# Nanobody swaps against a Bacillaceae 2Fe-2S ferredoxin-type domain-containing protein

Target: MAHVIFIGENDRTYTIHIKEGHTILRAARQGHVPLRHKCGGRASCTTCKVNIADQSQISEPNHKEHYKLGDANISSGMRLSCQTKVYGHVTAHIPQDPYRARINALLKQQQEDH

Starting nanobody (both chains numbered sequentially): QVQLVESGGGLVQAGGSLRLSCAASGRTSSISSMAWFRQAPGKEREFVAAVYSNGGIYYADSVKGRFTISRDNAKNTVFLQMNSLKPEDTAVYYCAALVFDRSGRYYRARHYWGQGTQVTVSS

Co-folded model of the target and the binder:
Amino acid sequence: MAHVIFIGENDRTYTIHIKEGHTILRAARQGHVPLRHKCGGRASCTTCKVNIADQSQISEPNHKEHYKLGDANISSGMRLSCQTKVYGHVTAHIPQDPYRARINALLKQQQEDH
Amino acid sequence: QVQLVESGGGLVQAGGSLRLSCAASGRTSSISSMAWFRQAPGKEREFVAAVYSNGGIYYADSVKGRFTISRDNAKNTVFLQMNSLKPEDTAVYYCAALVFDRSGRYYRARHYWGQGTQVTVSS
């Protein structure tokens, strides 16, 4: 049995148990974790990105991930959750949504102006 | 081939602070991320904090707001500033580095770990 710990926005933590060989995205959907996946897991987009510091219990980056993310993103520890299979215990970090990051940056600037 | 050496652990009273350091040496140019994990006696090793080469920084829920991770890329050193320490923070803290080796078309993730440094928080 494998499990995925998601760390999302506002440091919310989700712990989801799944069968080995299932994807990180499948775990997120099973646990109702807010993780974008515009293409439904077909690797035709890059919205299901996660960062993973310990990749010892997941599949290695595949050619779809290489093509969509590029060397720089893969080398920084980024994965496509729809393409990443889990075989043990893994912690996945959900990057902040670009739209919400813009809103939070504006709110932070407004707060500092006070 | 990356070697990681942690330092800065010790005994501290609850509410106190410690600053851990992790220095990387060897083939450090391809380190993609550095992270801290901890393991208390009888428990599984758990994630604490990570900093990725793309600038992403993440914390475990249990340490958010109290711990701060930072990285000095020029010296390949990562730090963990631990404030407002609690007895439940008592553990061996391990530094970890993720390195990707590319051979032809394939990436292979390599994981390197330090020996660990003991942090003990007395009540």
């Amino acid at each position: 049995m494998a499990h995925v710990i998601f760390i999302g926005e506002n440091d919310r933590t989700y712990t989801i148990h799944i069968k080995e060989g299932h994807t990180i995205l499948r775990a997120a959907r099973q646990g109702h974790v807010p993780l974008r996946h515009k293409c439904g897991g077909r690797a035709s987009c890059t919205t299901c990105k996660v960062n993973i510091a310990d990749q010892s219990q997941i599949s290695e980056p595949n050619h779809k991930e290489h093509y969509k993310l590029g060397d720089a993103n893969i080398s920084s520890g980024m994965r496509l959750s729809c393409q990443t299979k889990v075989y043990g215990h893994v912690t996945a970090h959900i990057p902040q949504d670009p739209y919400r990051a813009r809103i939070n940056a504006l709110l932070k600037q407004q707060q500092e102006d006070h | 081939q990356v070697q990681l050496v942690e330092s800065g652990g010790g005994l501290v009273q609850a509410g106190g602070s410690l600053r851990l350091s992790c220095a990387a040496s060897g083939r450090t140019s391809s380190i993609s991320s550095m992270a801290w994990f901890r393991q208390a006696p009888g428990k599984e090793r758990e994630f604490v904090a990570a900093v990725y080469s793309n600038g992403g920084i993440y914390y475990a829920d249990s340490v958010k707001g109290r711990f701060t991770i930072s990285r000095d890329n020029a010296k390949n050193t990562v730090f963990l500033q631990m404030n407002s320490l609690k007895p439940e923070d008592t553990a061996v803290y391990y530094c970890a580095a993720l390195v990707f080796d590319r051979s032809g078309r394939y990436y292979r993730a390599r994981h390197y770990w330090g020996q660990g440094t003991q942090v003990t928080v007395s009540s």

All structures and outcomes here are in silico predictions, not measurements.

## Candidate 1: S32L, S53T, F100Q

Are these swaps bad news for binding?

Prediction: Yes, binding suffers badly. In the starting design, S32 in CDR1 hydrogen-bonds to the target's S75 backbone, and S53 in CDR2 grazes target S75 and S76. F100 in CDR3 lies against target Q55, P61, I74 and S75. The candidate has no reliable pose, and this result cannot separate the three swaps.

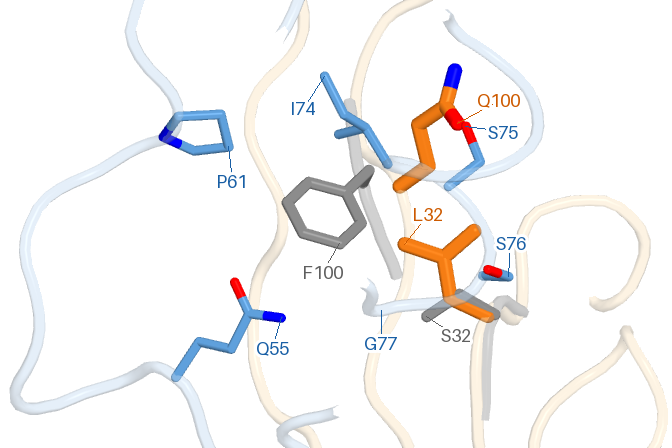
S32L and F100Q overlaid on the earlier pose near target I74, S75 and S76, with old side chains gray, new ones orange and target residues blue. The close-ups each come from a single predicted structure, whose polar contacts are dashed; the discussion ignores those that don't recur across predictions.

## Candidate 2: Y59V, F100W, R108L

Is this set favourable or unfavourable for binding?

Prediction: Unfavourable. The binder's Y59, in CDR2, only brushes target I7 and D11. Tryptophan adds bulk at 100, while leucine cannot keep the salt bridge from CDR3's R108 to target E60. Either could matter, but no dependable pose emerges to tell.

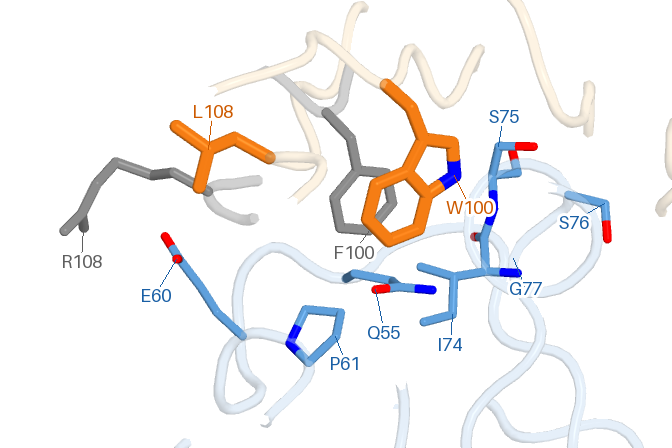
F100W and R108L near target E60, P61 and I74.

## Candidate 3: N54Y

Can the N54Y variant out-bind the best design so far?

Prediction: No, it falls far short. N54 in CDR2 rests against target S76 and hydrogen-bonds to it. With tyrosine, the binder cannot be placed confidently, suggesting that a large ring is a poor substitute for the compact amide.

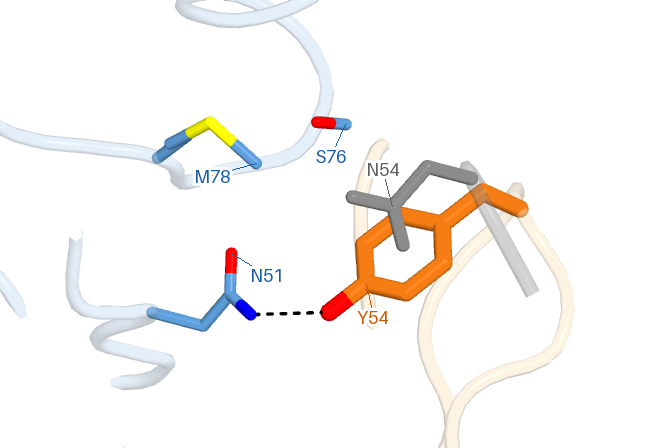
N54Y near target N51 and S76.

## Candidate 4: S32L

What would you expect S32L alone to do to binding?

Prediction: Probably weaken it greatly. The binder's serine sits against target S75 and S76, whereas leucine yields no trustworthy pose. Its branched side chain may be too large here. This swap could by itself account for candidate 1's result.

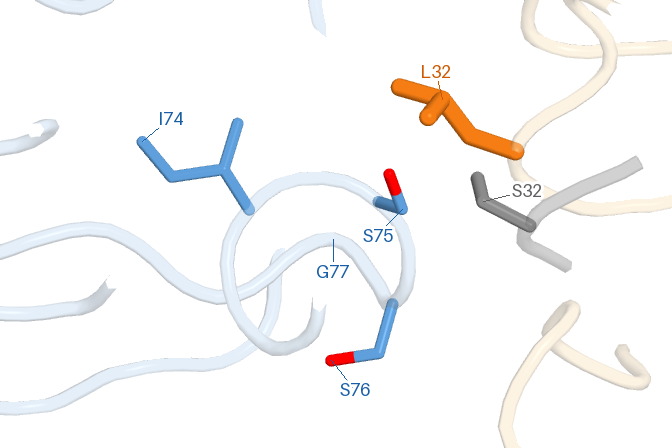
S32L beside target S75 and S76.

## Candidate 5: Y58N, F100L, H111N

What is your call on these swaps: keep, cut or indifferent?

Prediction: Keep; binding improves. In CDR2, N58 retains tyrosine's contact with target H93 but gives up N51. In CDR3, L100 touches only S75 of the target patch that phenylalanine covered. N111, also in CDR3, stays against target D54 and hydrogen-bonds to the backbone of A53 and Q55, where histidine bonded to Q55 and S56.

Elsewhere, the binder's A109 gains a backbone hydrogen bond to target E60, while its Y52 loses contact with target I52 and a bond to the A53 backbone. Smaller side chains may let the loops settle better, though no single swap can be credited. All three carry forward.

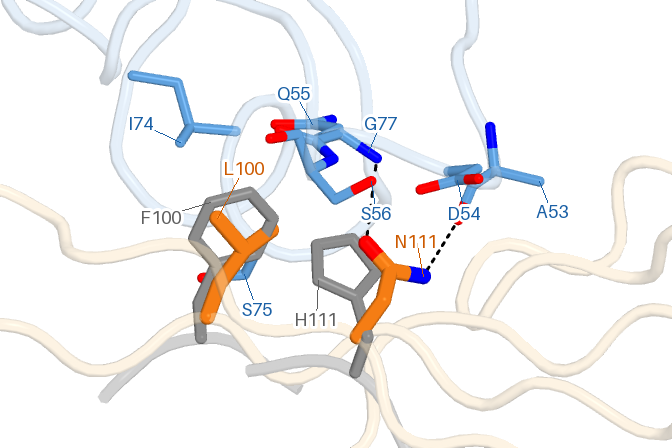
H111N and F100L near target A53, D54, Q55 and S75.

## Candidate 6: S32M, Y107F, A109R

Up, down or flat: where does binding go after these swaps?

Prediction: Sharply down, with no reliable pose. Methionine brings bulk to the binder's position 32, as leucine did. In CDR3, Y107 lies against target P61, H66, D71 and I74, and phenylalanine lacks the hydroxyl for its bond to D71. Arginine greatly enlarges A109, whose backbone bonds to target E60. Any of these could contribute.

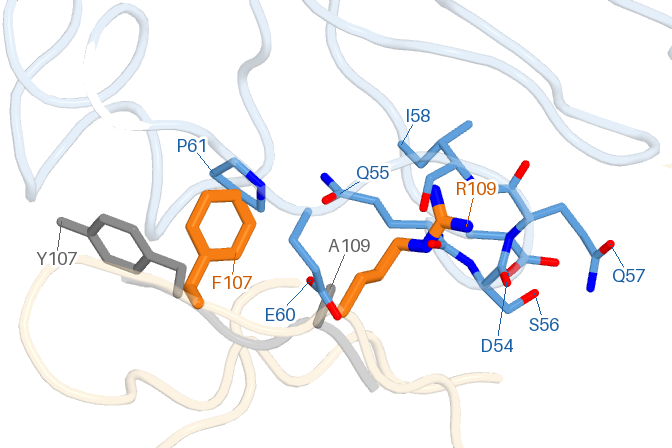
Y107F and A109R overlaid on the earlier pose near target Q55, E60 and P61.

## Candidate 7: S32A

Is S32A bad news for binding?

Prediction: No, good news: binding rises. Alanine gives up the hydrogen bond to the target's S75 backbone but still touches S76. In CDR3, R105 now contacts target H66, and Y107 gains a hydrogen bond to it. Set beside S32L, this suggests that small size matters more at 32 than the hydroxyl does. S32A carries forward.

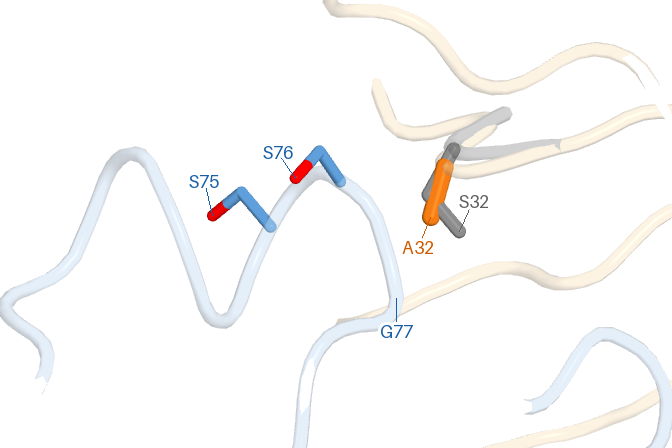
S32A beside target S75 and S76.

## Candidate 8: Y52F, N58L, Y59S

State whether this CDR2 set is favourable or unfavourable for binding.

Prediction: Strongly unfavourable. The binder's Y52 sits against target N51 and A53, its N58 meets target H93, and its Y59 skims I7. The swaps remove polar groups at 52 and 58 and a ring at 59. Without a credible pose, the costly change remains unidentified.

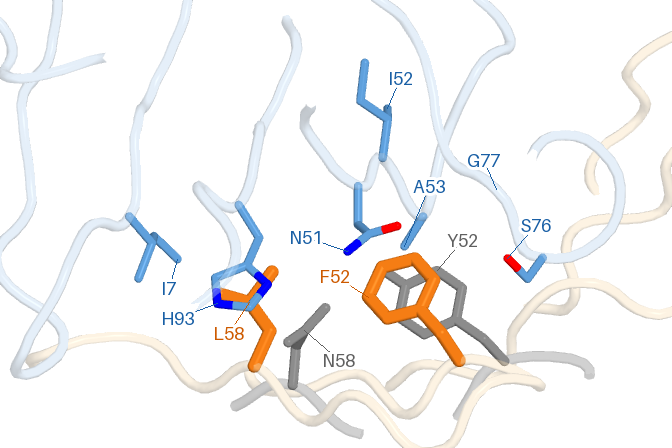
Y52F and N58L near target N51, A53 and H93.

## Candidate 9: A35G, L100N, Y107S

Can this variant out-bind the best design so far?

Prediction: No, it falls well short and has no dependable pose. A35 in CDR1 only grazes target A53. However, the binder's L100 now touches target I74 and S75, and its Y107 covers P61, H66 and I74 while bonding to H66 and D71. Asparagine and serine plausibly strip too much nonpolar surface from this patch.

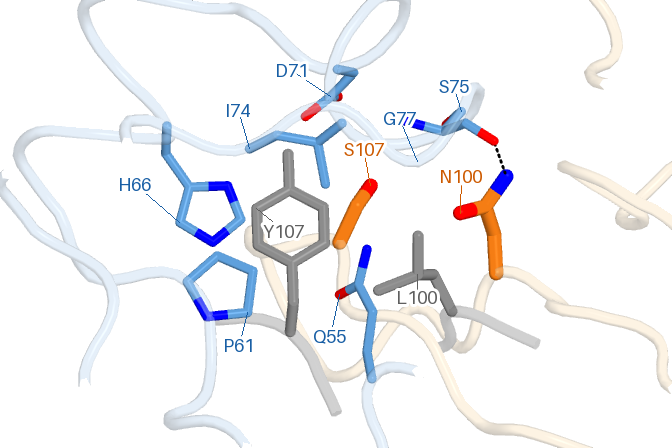
Y107S and L100N near target P61, H66, D71 and I74.

## Candidate 10: S33Y, Y59R, N111D

What would you expect these swaps to do to binding, if anything?

Prediction: Probably weaken it severely. The binder's S33 (CDR1) and Y59 make only glancing contacts, with target A53 and I7 respectively. Aspartate at 111 cannot donate side-chain hydrogen bonds as asparagine can, and would put negative charge beside target D54. That is a plausible cause, but no firm pose supports it.

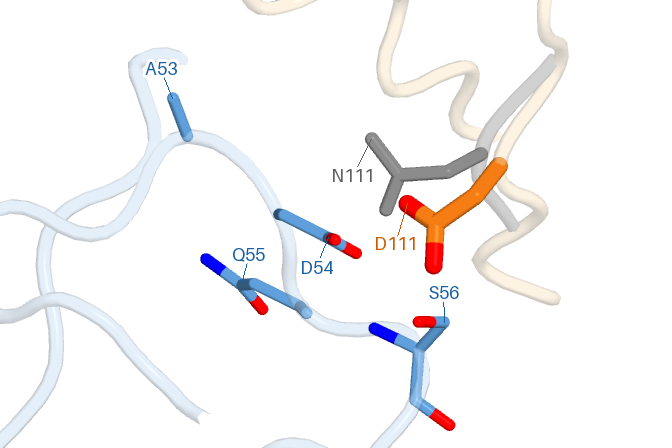
N111D overlaid on the earlier pose near target A53, D54 and Q55.

## Candidate 11: A32S, S33A, G56V

Keep, cut or indifferent: what is the call on this set?

Prediction: Keep; binding improves. The binder's S32 restores its hydrogen bond to the target's S75 backbone, while A33 loses serine's faint touch on target A53. V56 in CDR2 brushes target N51, where glycine had no steady contact. The binder's Y52 also regains its contact with target I52 and its bond to the A53 backbone.

Since alanine earlier beat serine at 32, the benefit may come from the other swaps or from the combination. All three carry forward.

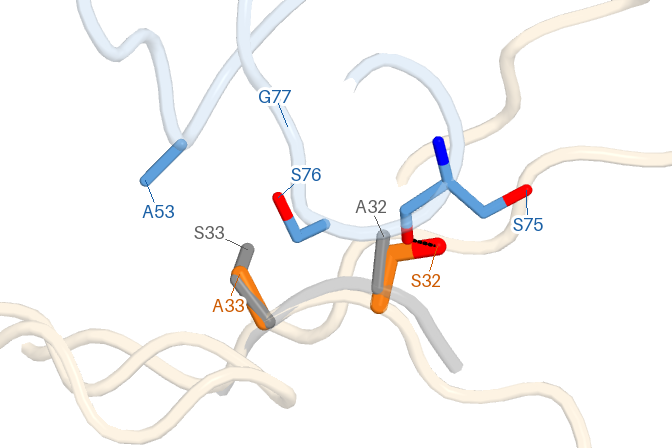
A32S and S33A near target A53, S75 and S76.

## Candidate 12: Y59Q

Is binding up, down or flat after Y59Q?

Prediction: Roughly flat. The binder's tyrosine just reaches target I7, and glutamine just reaches I7 and D11. This peripheral position seems not to need a ring. The best design so far keeps Y59.

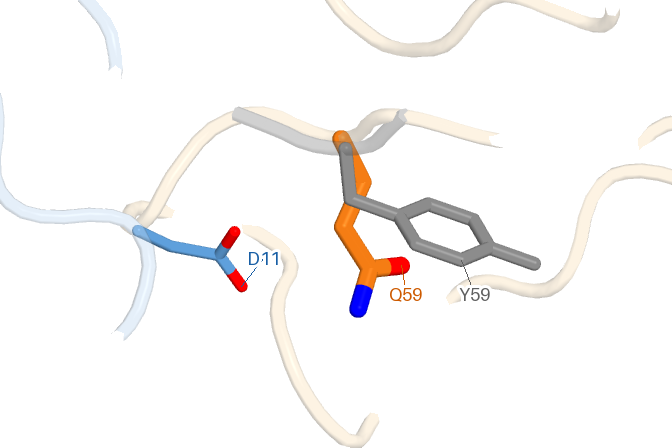
Y59Q near target D11.

## Candidate 13: A35M

Does A35M spell bad news for binding?

Prediction: Yes, binding suffers. Alanine skims target A53, whereas methionine presses against both A53 and D54. Meanwhile, W113 in the binder's framework loses its contact with target D54. The longer side chain may gain its contacts by disturbing an existing fit.

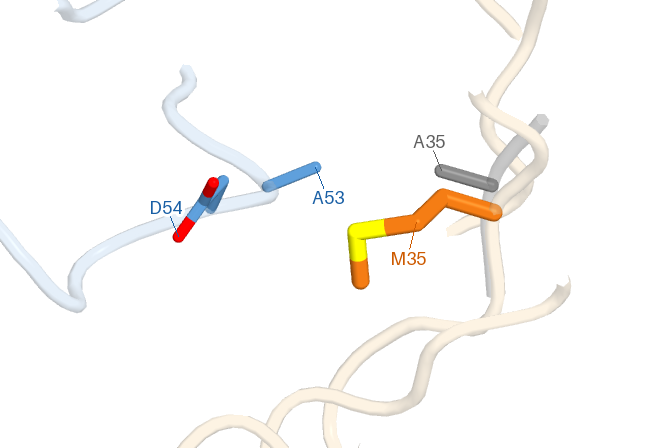
A35M beside target A53 and D54.

## Candidate 14: R105Q, R108I, A109S

Is this CDR3 set favourable or unfavourable for binding?

Prediction: Very unfavourable, with no reliable pose. The binder's R105 lies against target H63 and H66, and its R108 now only grazes target E60. Its A109 touches target Q55 and bonds through the backbone to E60. Losing two positive charges near an acidic surface may hurt, though the swaps' effects cannot be separated.

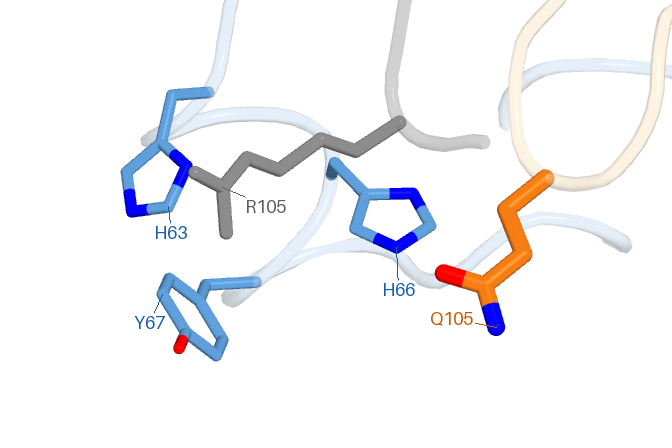
R105Q overlaid on the earlier pose near target H63, H66 and Y67.

## Candidate 15: N58T, R102K, N111L

Can these swaps deliver tighter binding than the best design so far?

Prediction: No, the candidate falls far short and cannot be placed confidently. Threonine changes the shape of the binder residue facing target H93. Lysine keeps the charge of CDR3's R102, but may not reproduce its salt bridge to target D71. Leucine at 111 lacks an amide for bonding to the target's A53 and Q55 backbone. Each is a possible cause.

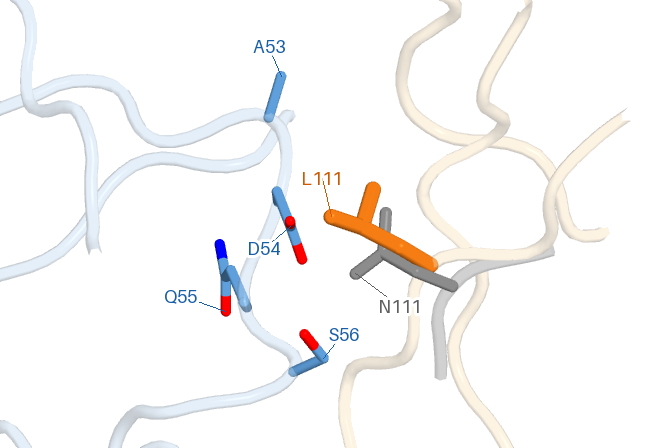
N111L overlaid on the earlier pose near target A53, D54 and Q55.

## Candidate 16: S32R, L100D, R105I

What effect on binding would you expect from this trio?

Prediction: Probably a large loss, and no convincing pose emerges. Arginine is again a big side chain at the binder's position 32. Aspartate puts charge where L100 meets target P61, I74 and S75, and isoleucine shortens R105's reach toward target H63 and H66. The damage may be shared.

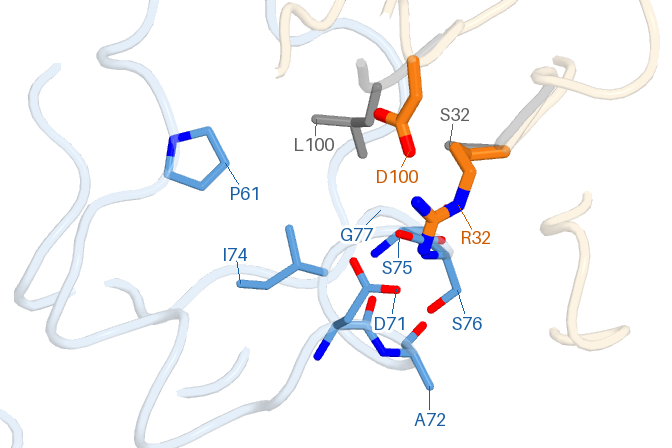
S32R and L100D overlaid on the earlier pose near target P61, I74, S75 and S76.

## Candidate 17: L100F

Give a call on L100F: keep, cut or indifferent?

Prediction: Cut; binding worsens. Phenylalanine keeps leucine's contacts with target P61, I74 and S75 and adds Q55. Yet the binder's R102 no longer nestles against target D71, and its Y107 loses the hydrogen bond to H66. The ring may nudge its CDR3 neighbours out of place.

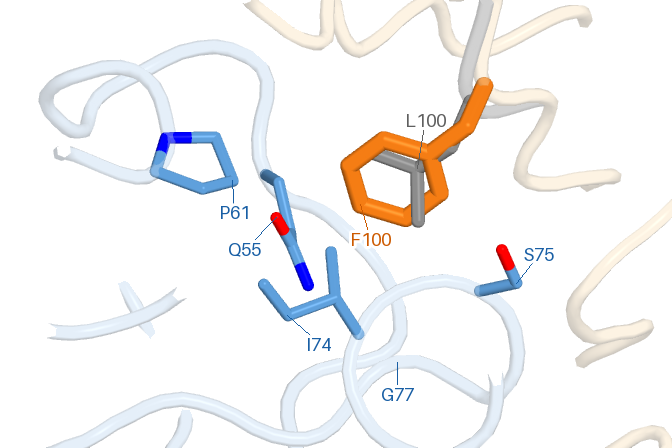
L100F near target Q55, P61, I74 and S75.

## Candidate 18: L100T

After L100T, does binding go up, go down or stay flat?

Prediction: It stays about flat. Threonine loses target P61 and only brushes I74 and S75, but the binder's N111 gains a hydrogen bond to the target's S56 backbone, perhaps compensating. Extensive contact at 100 appears unnecessary. The best design so far keeps leucine.

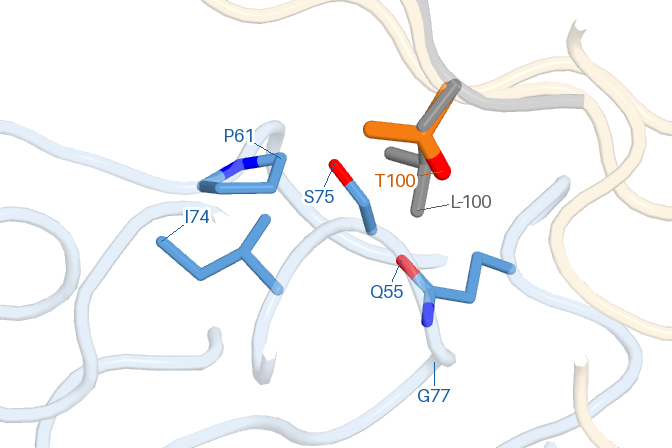
L100T near target P61, I74 and S75.

## Candidate 19: N54T, N58L, L98T

Is this combination bad news for binding?

Prediction: Yes, binding drops steeply. Threonine may not reproduce the bond from the binder's N54 to target S76, and leucine removes the amide facing target H93. In CDR3, L98T trims the side chain resting on target A53 and Q55. With no trustworthy pose, the blame cannot be assigned.

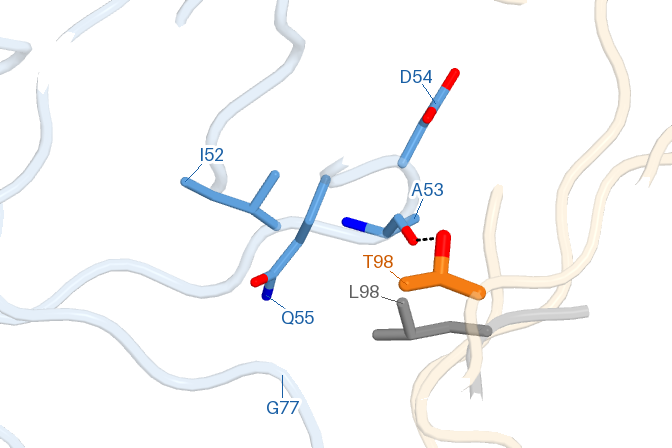
L98T near target A53, D54 and Q55.

## What this target wants from a binder

The best design overall is candidate 11, which differs from the start by S33A, G56V, Y58N, F100L and H111N. It has a confidently modelled interface and is predicted to bind far better than the starting nanobody.

Final sequence: QVQLVESGGGLVQAGGSLRLSCAASGRTSSISAMAWFRQAPGKEREFVAAVYSNGVINYADSVKGRFTISRDNAKNTVFLQMNSLKPEDTAVYYCAALVLDRSGRYYRARNYWGQGTQVTVSS

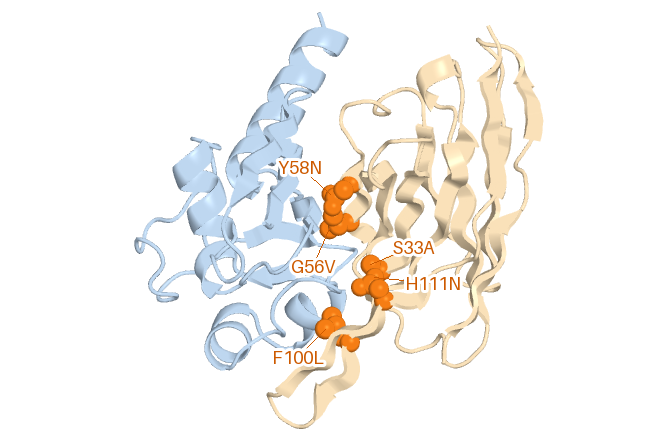
The final complex, with the target pale blue, the binder pale orange and side chains that differ from the start as orange spheres.

Beside target S75 and S76, the predictions favour a small binder residue at 32, serine or alanine, and the compact amide of N54. At 100, facing target P61, I74 and S75, they favour a modest, uncharged side chain: leucine beats phenylalanine, and threonine does about as well as leucine. Position 59 tolerates tyrosine or glutamine.

Other modelled contacts look worth preserving, although no single swap tests them. In CDR3, Y107 offers a ring and hydroxyl to target H66 and D71, R102 pairs its charge with D71, and R105 reaches H63 and H66. The binder's N111 bonds to the target backbone at A53 and Q55, with L98 and A109 packed nearby. In CDR2, Y52 covers target N51 to A53, and N58 meets H93. From the framework, F37 and W113 contact target D54, F47 meets I7 and T91, and D61 bonds to T13.

Above all, the predictions disfavour added bulk in the binder: leucine at 32, methionine at 35, tyrosine at 54 and phenylalanine at 100. Even a side chain that touches more of the target can lower predicted binding when its neighbours lose their contacts.